Student: The target is ERCC4 domain-containing protein EP364R: MIILIDDRERKPWKFPGVETEEARLETGDYSVKGFEDRFAVERKSLNDLATSVGSERNRFEAEIQRAQDFDEFAVVVEASREDAAAGRYYSQIHPNAVTGTVEKWPFKYGILEFVWAGENEDGEKVRDLPAARDHAPQEALRLLDRWYLKAASDLF

The starting minibinder is: EETEEEREEREEEEKELADELADEFLEEHEEELEEIRNDPSLSRRERVDQIAQIIADAFVDIRYEHPEYGALGLSFEIHLKRHALGIARRFVR

Modelled complex:
Amino acid sequence: MIILIDDRERKPWKFPGVETEEARLETGDYSVKGFEDRFAVERKSLNDLATSVGSERNRFEAEIQRAQDFDEFAVVVEASREDAAAGRYYSQIHPNAVTGTVEKWPFKYGILEFVWAGENEDGEKVRDLPAARDHAPQEALRLLDRWYLKAASDLF
Amino acid sequence: EETEEEREEREEEEKELADELADEFLEEHEEELEEIRNDPSLSRRERVDQIAQIIADAFVDIRYEHPEYGALGLSFEIHLKRHALGIARRFVR
């Protein structure tokens, strides 16, 4: 498995022991070589998420629309839902608008998933913002490995 | 610089480690995977998703719990993925 990193990613995540290559990705920030049109991961800090559902909403929705032909698409957020609800971001957007969008859009866009790097498997906050940022590549690798495993093993 | 003989020995050690980790995974998770395989309330897609998640999460977490494995070569990753695919096929069938 070779992870593709979008060549516009300024400070990319690192994936110890996994081969990576830079590529121009049409959708998302990370994918797998040979599967770049089937699944992708989008990286977002909490500040980026707040901007994306607020002032950059049309741009973010356009990206999600491009991903609707994918098998899988996930946004890995470097935070917890508790952080979002508490407004732990710089944008002036109300926390209810952020949390409401995150709750509703996976149902509106059936491919879209939000993954919260600040949370445990039960959805409880267990990491502060710096720790969530440091943990996020592990969650992204779990998603990419899971999707690769399904696609490459002929399980269907 | 690594010699050909040194590379072959390292790659064999990496394969043996991947084999051992796969055995440890099965010892820990085989019962849970069997329960998912035999659960009549799950659709096939749900079973595949859950089985793939258990396998991928365990093998990804091994790398982060053992930073020394991040220094291993491509042979380790290849054999680890080969085991992951084999286990997935066994429990989805």
């Amino acid at each position: 498995m070779i992870i593709l990193i979008d060549d516009r990613e300024r400070k990319p995540w690192k994936f110890p022991g996994v081969e990576t290559e830079e590529a121009r990705l049409e959708t998302g920030d990370y994918s797998v070589k040979g599967f770049e049109d089937r699944f992708a991961v989008e990286r977002k800090s909490l500040n980026d998420l707040a901007t994306s559902v607020g002032s950059e909403r049309n741009r973010f929705e356009a990206e999600i629309q491009r991903a609707q032909d994918f098998d899988e698409f996930a946004v890995v957020v470097e935070a917890s839902r508790e952080d979002a609800a508490a407004g732990r971001y710089y944008s002036q957007i109300h926390p209810n608008a952020v949390t409401g969008t995150v709750e509703k859009w996976p149902f509106k866009y059936g491919i879209l998933e939000f993954v919260w790097a600040g949370e445990n498997e039960d959805g409880e906050k267990v990491r502060d913002l710096p720790a969530a940022r440091d943990h996020a590549p592990q969650e992204a690798l779990r998603l990419l490995d899971r999707w690769y495993l399904k696609a490459a093993s002929d399980l269907f | 610089e690594e010699t050909e003989e040194e590379r072959e020995e390292r790659e064999e050690e990496e394969k043996e480690l991947a084999d051992e980790l796969a055995d440890e995974f099965l010892e820990e998770h085989e019962e849970e995977l069997e329960e998912i395989r035999n659960d009549p309330s799950l659709s096939r897609r749900e079973r595949v998703d859950q089985i793939a998640q258990i396998i991928a999460d365990a093998f990804v977490d091994i790398r982060y719990e053992h930073p020394e494995y991040g220094a291993l070569g491509l042979s380790f990753e290849i054999h680890l993925k080969r085991h992951a695919l084999g286990i997935a096929r066994r429990f989805v069938r």

Tutor: Every structure and every effect on binding discussed here is a computational prediction, not a measurement.

Student: What does Y64K do in the binder's second helix?

Tutor: The predicted effect is strongly negative. Y64 rests against target P16 and Q138, whereas the lysine design has no reliable bound pose. A positive charge may be unwelcome so near target R142.

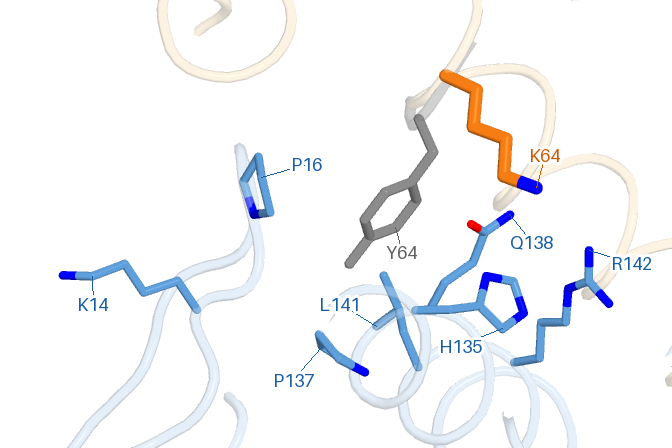
Y64K overlaid on the earlier pose near target P16, Q138 and R142, with the old side chain gray, the new one orange and target residues blue. These views use one predicted model apiece and draw its polar contacts as dashes; some don't hold up in repeat predictions, and the text doesn't count them.

Student: And R89Y, in the fourth helix?

Tutor: It is predicted to bind worse. Arginine lies against target S153, but tyrosine finds no lasting contact, and binder K81 loses target Y148. The rigid ring may fit less easily than a flexible chain.

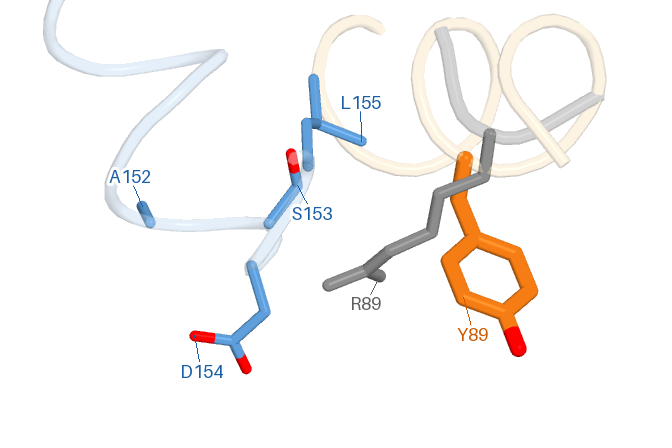
R89Y beside target A152, S153, D154 and L155.

Student: What about L74F, in the same helix?

Tutor: The calculation favors it, so it becomes the current lead. Leucine only grazes target E19, while phenylalanine spreads across G17, V18 and E19. Binder G70 also gains a backbone hydrogen bond with target G17. The broad ring probably helps seat this loop.

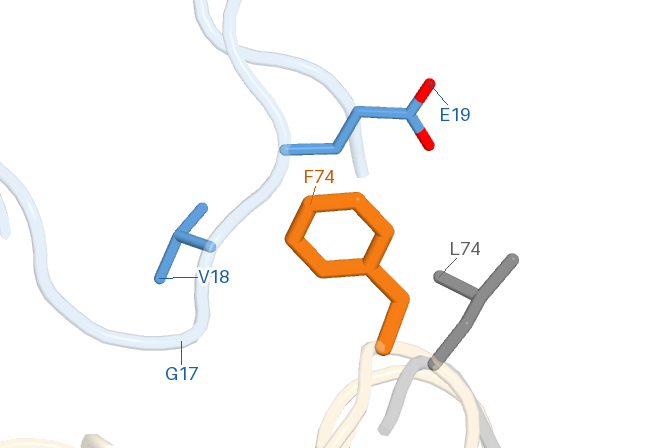
L74F with target G17, V18 and E19.

Student: How does D49I fare in the second helix?

Tutor: It is predicted to be very harmful. Aspartate forms a salt bridge with target K150; with isoleucine, the binder cannot be placed with confidence. That suggests the charge pair helps anchor it.

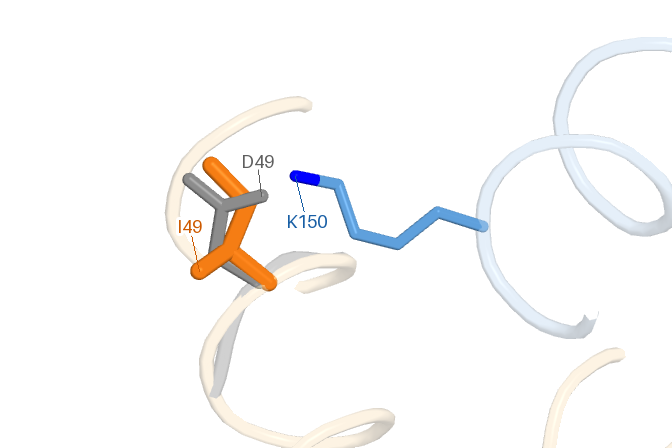
D49I overlaid on the earlier pose beside target K150.

Student: What happens with I78R in the fourth helix?

Tutor: This design is predicted to bind more tightly and takes over as the current lead. Isoleucine has no consistent partner, but arginine is long and positive enough to form a salt bridge with target E19. Binder L85 also picks up target Y148.

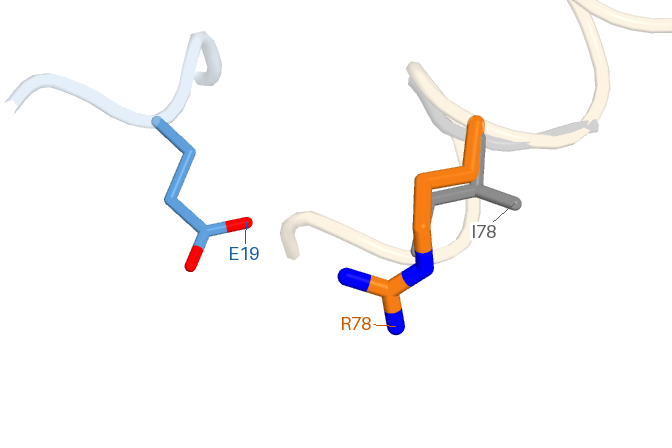
I78R with target E19.

Student: Back at position 64, what about Y64F?

Tutor: The calculation disfavors it. Tyrosine touches target Q138 in the current lead; phenylalanine, lacking only the hydroxyl, keeps that contact and adds target L141. The contacts do not explain the decline.

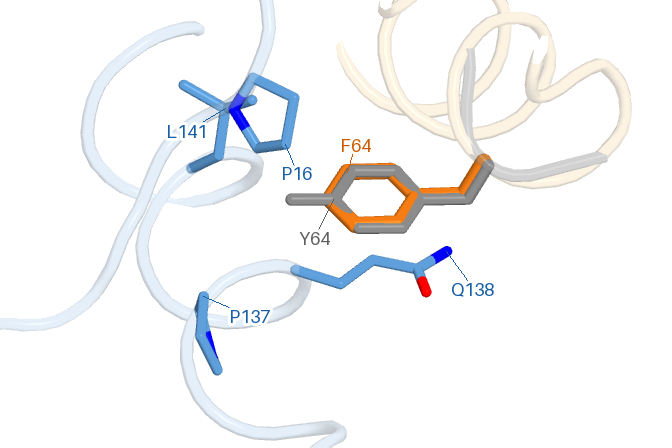
Y64F near target P16, P137, Q138 and L141.

Student: And D61K, a turn earlier in that helix?

Tutor: Predicted binding is much weaker. D61 hydrogen-bonds to target Q138 and forms a salt bridge with R142. Lysine does neither and may be repelled by the arginine. Binder D57 gains a salt bridge with target R142, apparently without compensating.

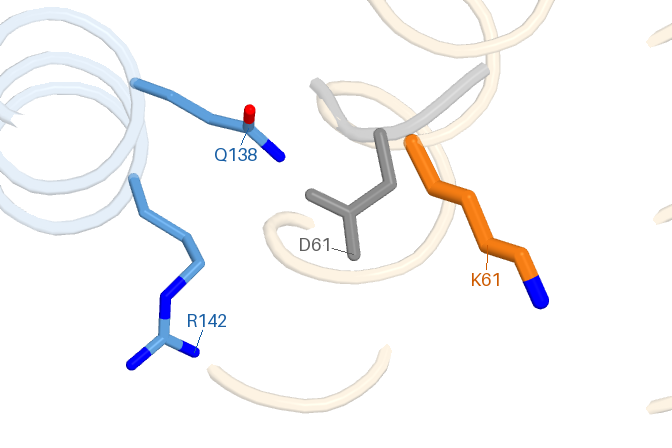
D61K with target Q138 and R142.

Student: What does K81Q do in the fourth helix?

Tutor: Its predicted effect is negative. Lysine lies against target M1 and Y148 and pairs with D145. Glutamine keeps only M1, adding a hydrogen bond to its backbone, while binder D57 slips off target R142. The new bond seems a poor exchange for the lost contacts.

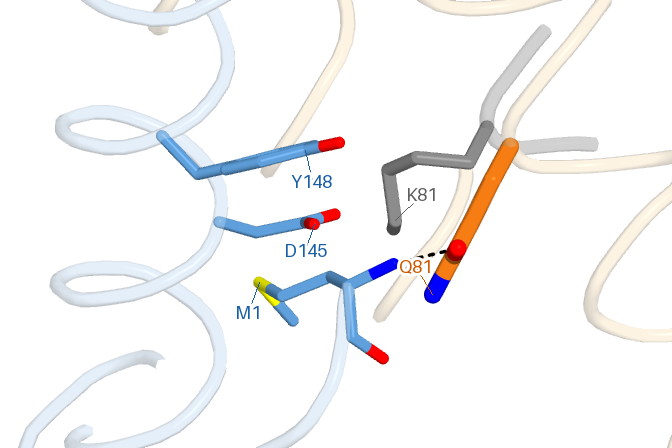
K81Q with target M1, D145 and Y148.

Student: How about D61Y?

Tutor: It is strongly disfavored by the calculation. Tyrosine also gives up target Q138 and R142, despite new salt bridges from binder R44 to target D154 and binder D57 to target R142. Since tyrosine is neutral, losing aspartate's interactions probably explains both results better than repulsion alone.

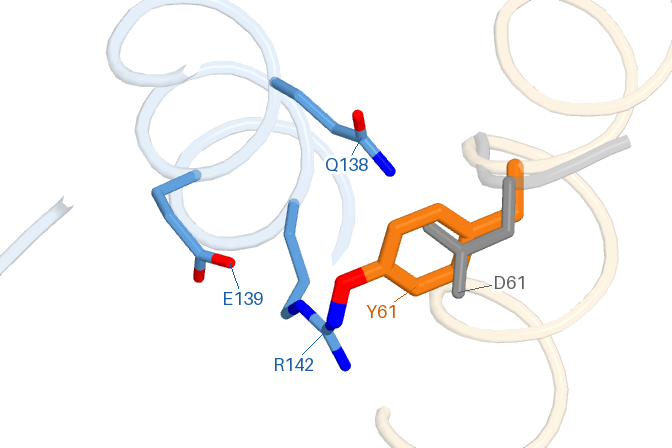
D61Y near target Q138, E139 and R142.

Student: And K81M?

Tutor: It is predicted to bind better and is now the current lead. Methionine trades target M1 and the salt bridge for packing against D145, Y148 and L149. Given the glutamine result, nonpolar coverage of this helix appears to matter more than charge. Elsewhere, binder D57 forms a salt bridge with target R142 and binder G70 loses its backbone bond, so other shifts may contribute.

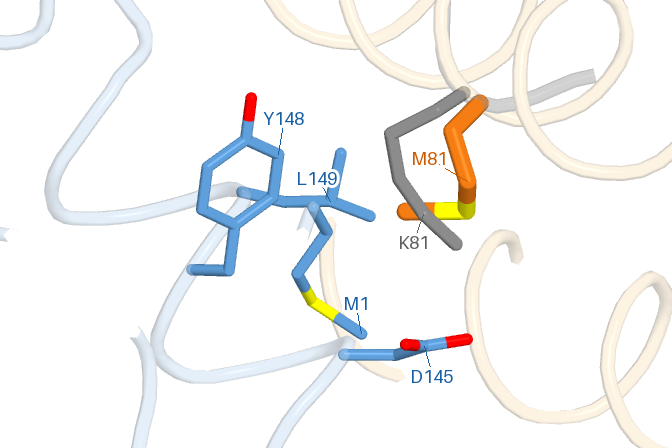
K81M with target M1, D145, Y148 and L149.

Student: What about A84W, one turn further along?

Tutor: The calculation shows a large negative effect. Alanine sits against target L149, but tryptophan holds no stable contact. Binder D61 also loses its hydrogen bond to target Q138, and binder F74 leaves target G17. The bulky ring probably does not fit and shifts the interface.

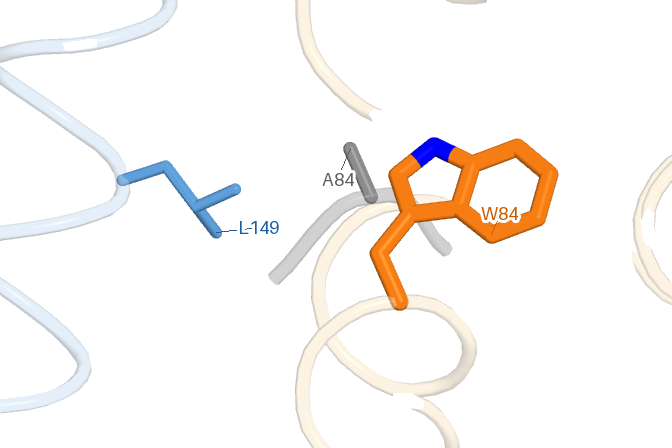
A84W beside target L149.

Student: What comes of R63E in the second helix?

Tutor: It is predicted to bind far more weakly. In the current lead, R63 forms a salt bridge with target D145. Glutamate leaves no dependable pose, plausibly because attraction turns into repulsion.

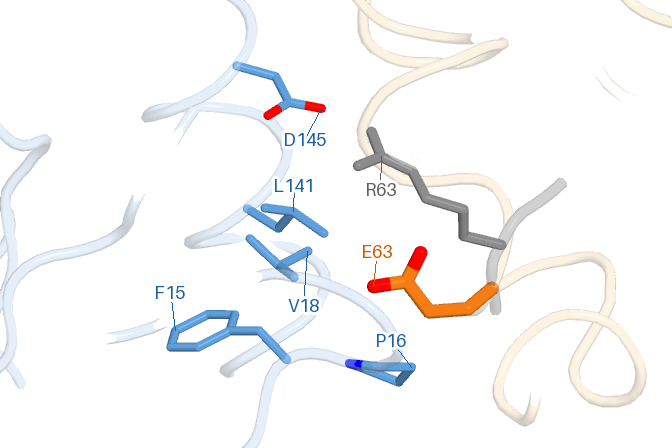
R63E overlaid on the earlier pose near target V18, L141 and D145.

Student: And A88L, late in the fourth helix?

Tutor: The substitution is predicted to be helpful, giving a new current lead. Alanine hardly reaches target S153, whereas leucine meets L149 and F156, probably filling space between these hydrophobic side chains. Binder A52 also moves from target K150 to L149.

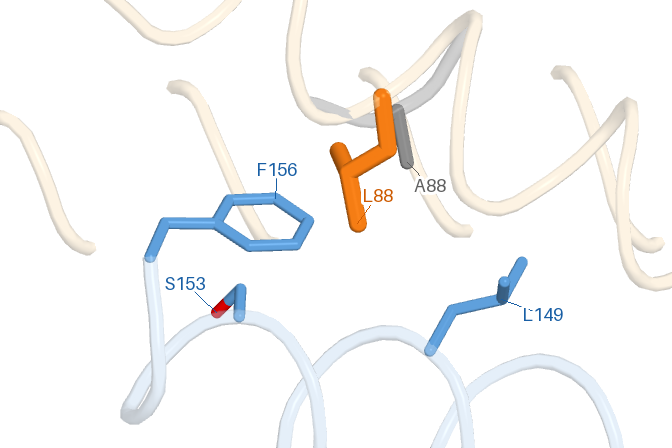
A88L with target L149, S153 and F156.

Student: What does Y64L do?

Tutor: Predicted binding is about the same, so tyrosine stays. Leucine only brushes target Q138, where tyrosine makes firm contact, while binder F59 gains target D145 and binder R63 gains target L141. A ring seems unnecessary in this lead, though the contacts do not explain why leucine is tolerated when phenylalanine is disfavored in an earlier one.

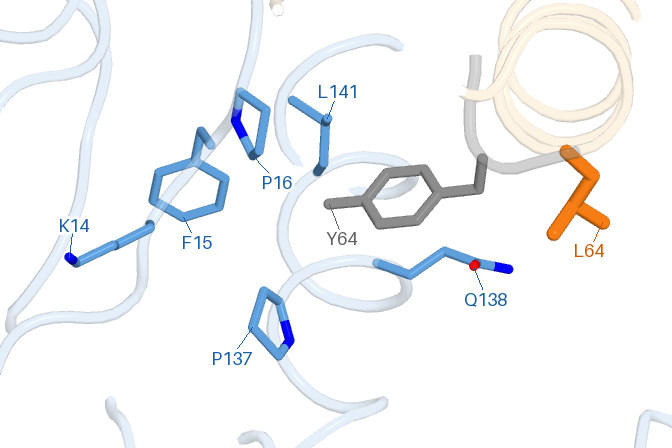
Y64L near target P16, Q138 and L141.

Student: How does L88Q compare?

Tutor: It is predicted to be harmless, but brings no clear gain, so leucine remains. Glutamine keeps target L149 and F156 and adds a hydrogen bond to S153, while binder M81 loses target L149. Reach may count for more here than hydrophobicity.

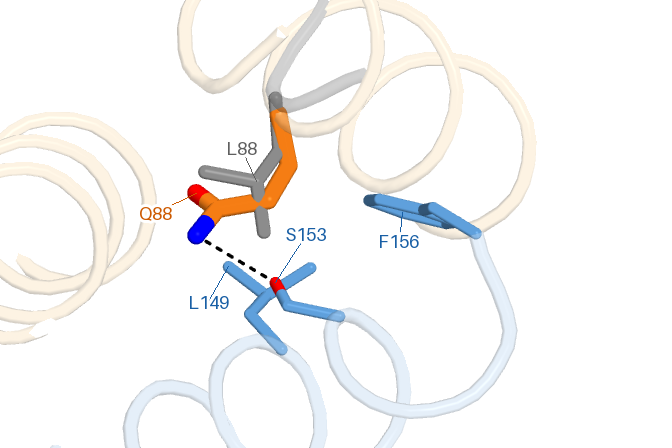
L88Q with target L149, S153 and F156.

Student: And V60A, in the second helix?

Tutor: The predicted effect is roughly neutral, and the current lead stands. Valine touches target L141 and R142; alanine keeps only R142, and binder D61 loses both its bonds. New contacts, including binder R63 with target L141, may compensate, but this cautions against treating any single bond as indispensable.

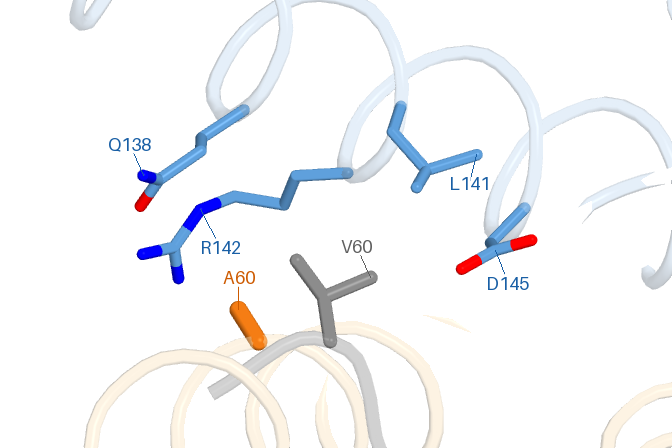
V60A near target Q138, L141, R142 and D145.

Student: What about F74Q?

Tutor: It is predicted to bind worse, so phenylalanine stays. The ring covers target G17, V18 and E19, while glutamine reaches only E19. Binder G70's backbone bond, present again in the current lead, disappears, as do binder D61's bonds. Like leucine, glutamine seems to cover too little of the loop.

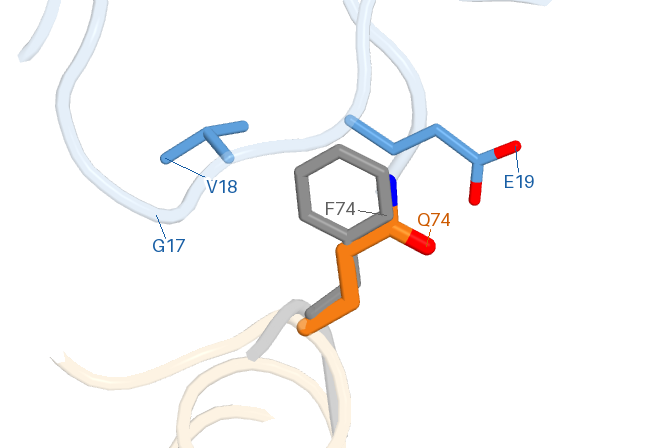
F74Q with target G17, V18 and E19.

Student: Which design is best overall?

Tutor: The one carrying L74F+I78R+K81M+A88L, which has a confidently modelled interface and is predicted to bind far better than the start: EETEEEREEREEEEKELADELADEFLEEHEEELEEIRNDPSLSRRERVDQIAQIIADAFVDIRYEHPEYGALGFSFERHLMRHALGILRRFVR

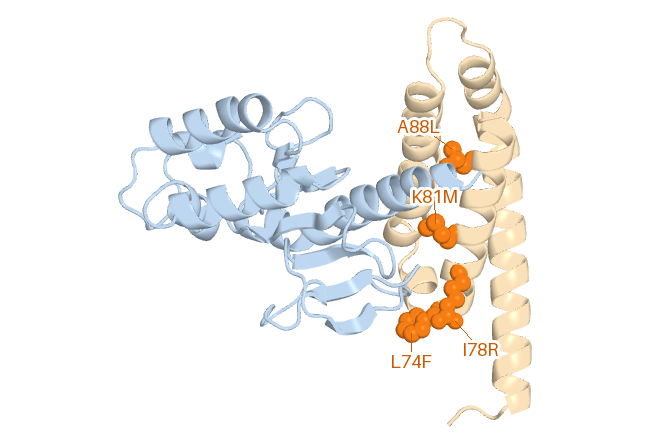
The final complex, with the target pale blue, the binder pale orange and side chains that differ from the start as orange spheres.

Student: What does this target want from a binder?

Tutor: The predictions favor charge pairing along the binder's second helix: acidic residues at 49 and 61 facing target K150 and R142, and arginine at 63 facing target D145. In the fourth helix, they favor a broad ring at 74 over the target's G17 to E19 loop, with arginine at 78 reaching target E19. Around target Y148, L149 and F156, they favor nonpolar methionine at binder position 81, a small residue at 84, and the reach of leucine or glutamine at 88.

Binder position 60 tolerates alanine, and 64 tolerates leucine. The calculations argue against removing or reversing the charges at 49, 61 and 63, and against lysine or phenylalanine at 64, glutamine at 74 or 81, tryptophan at 84 and tyrosine at 89.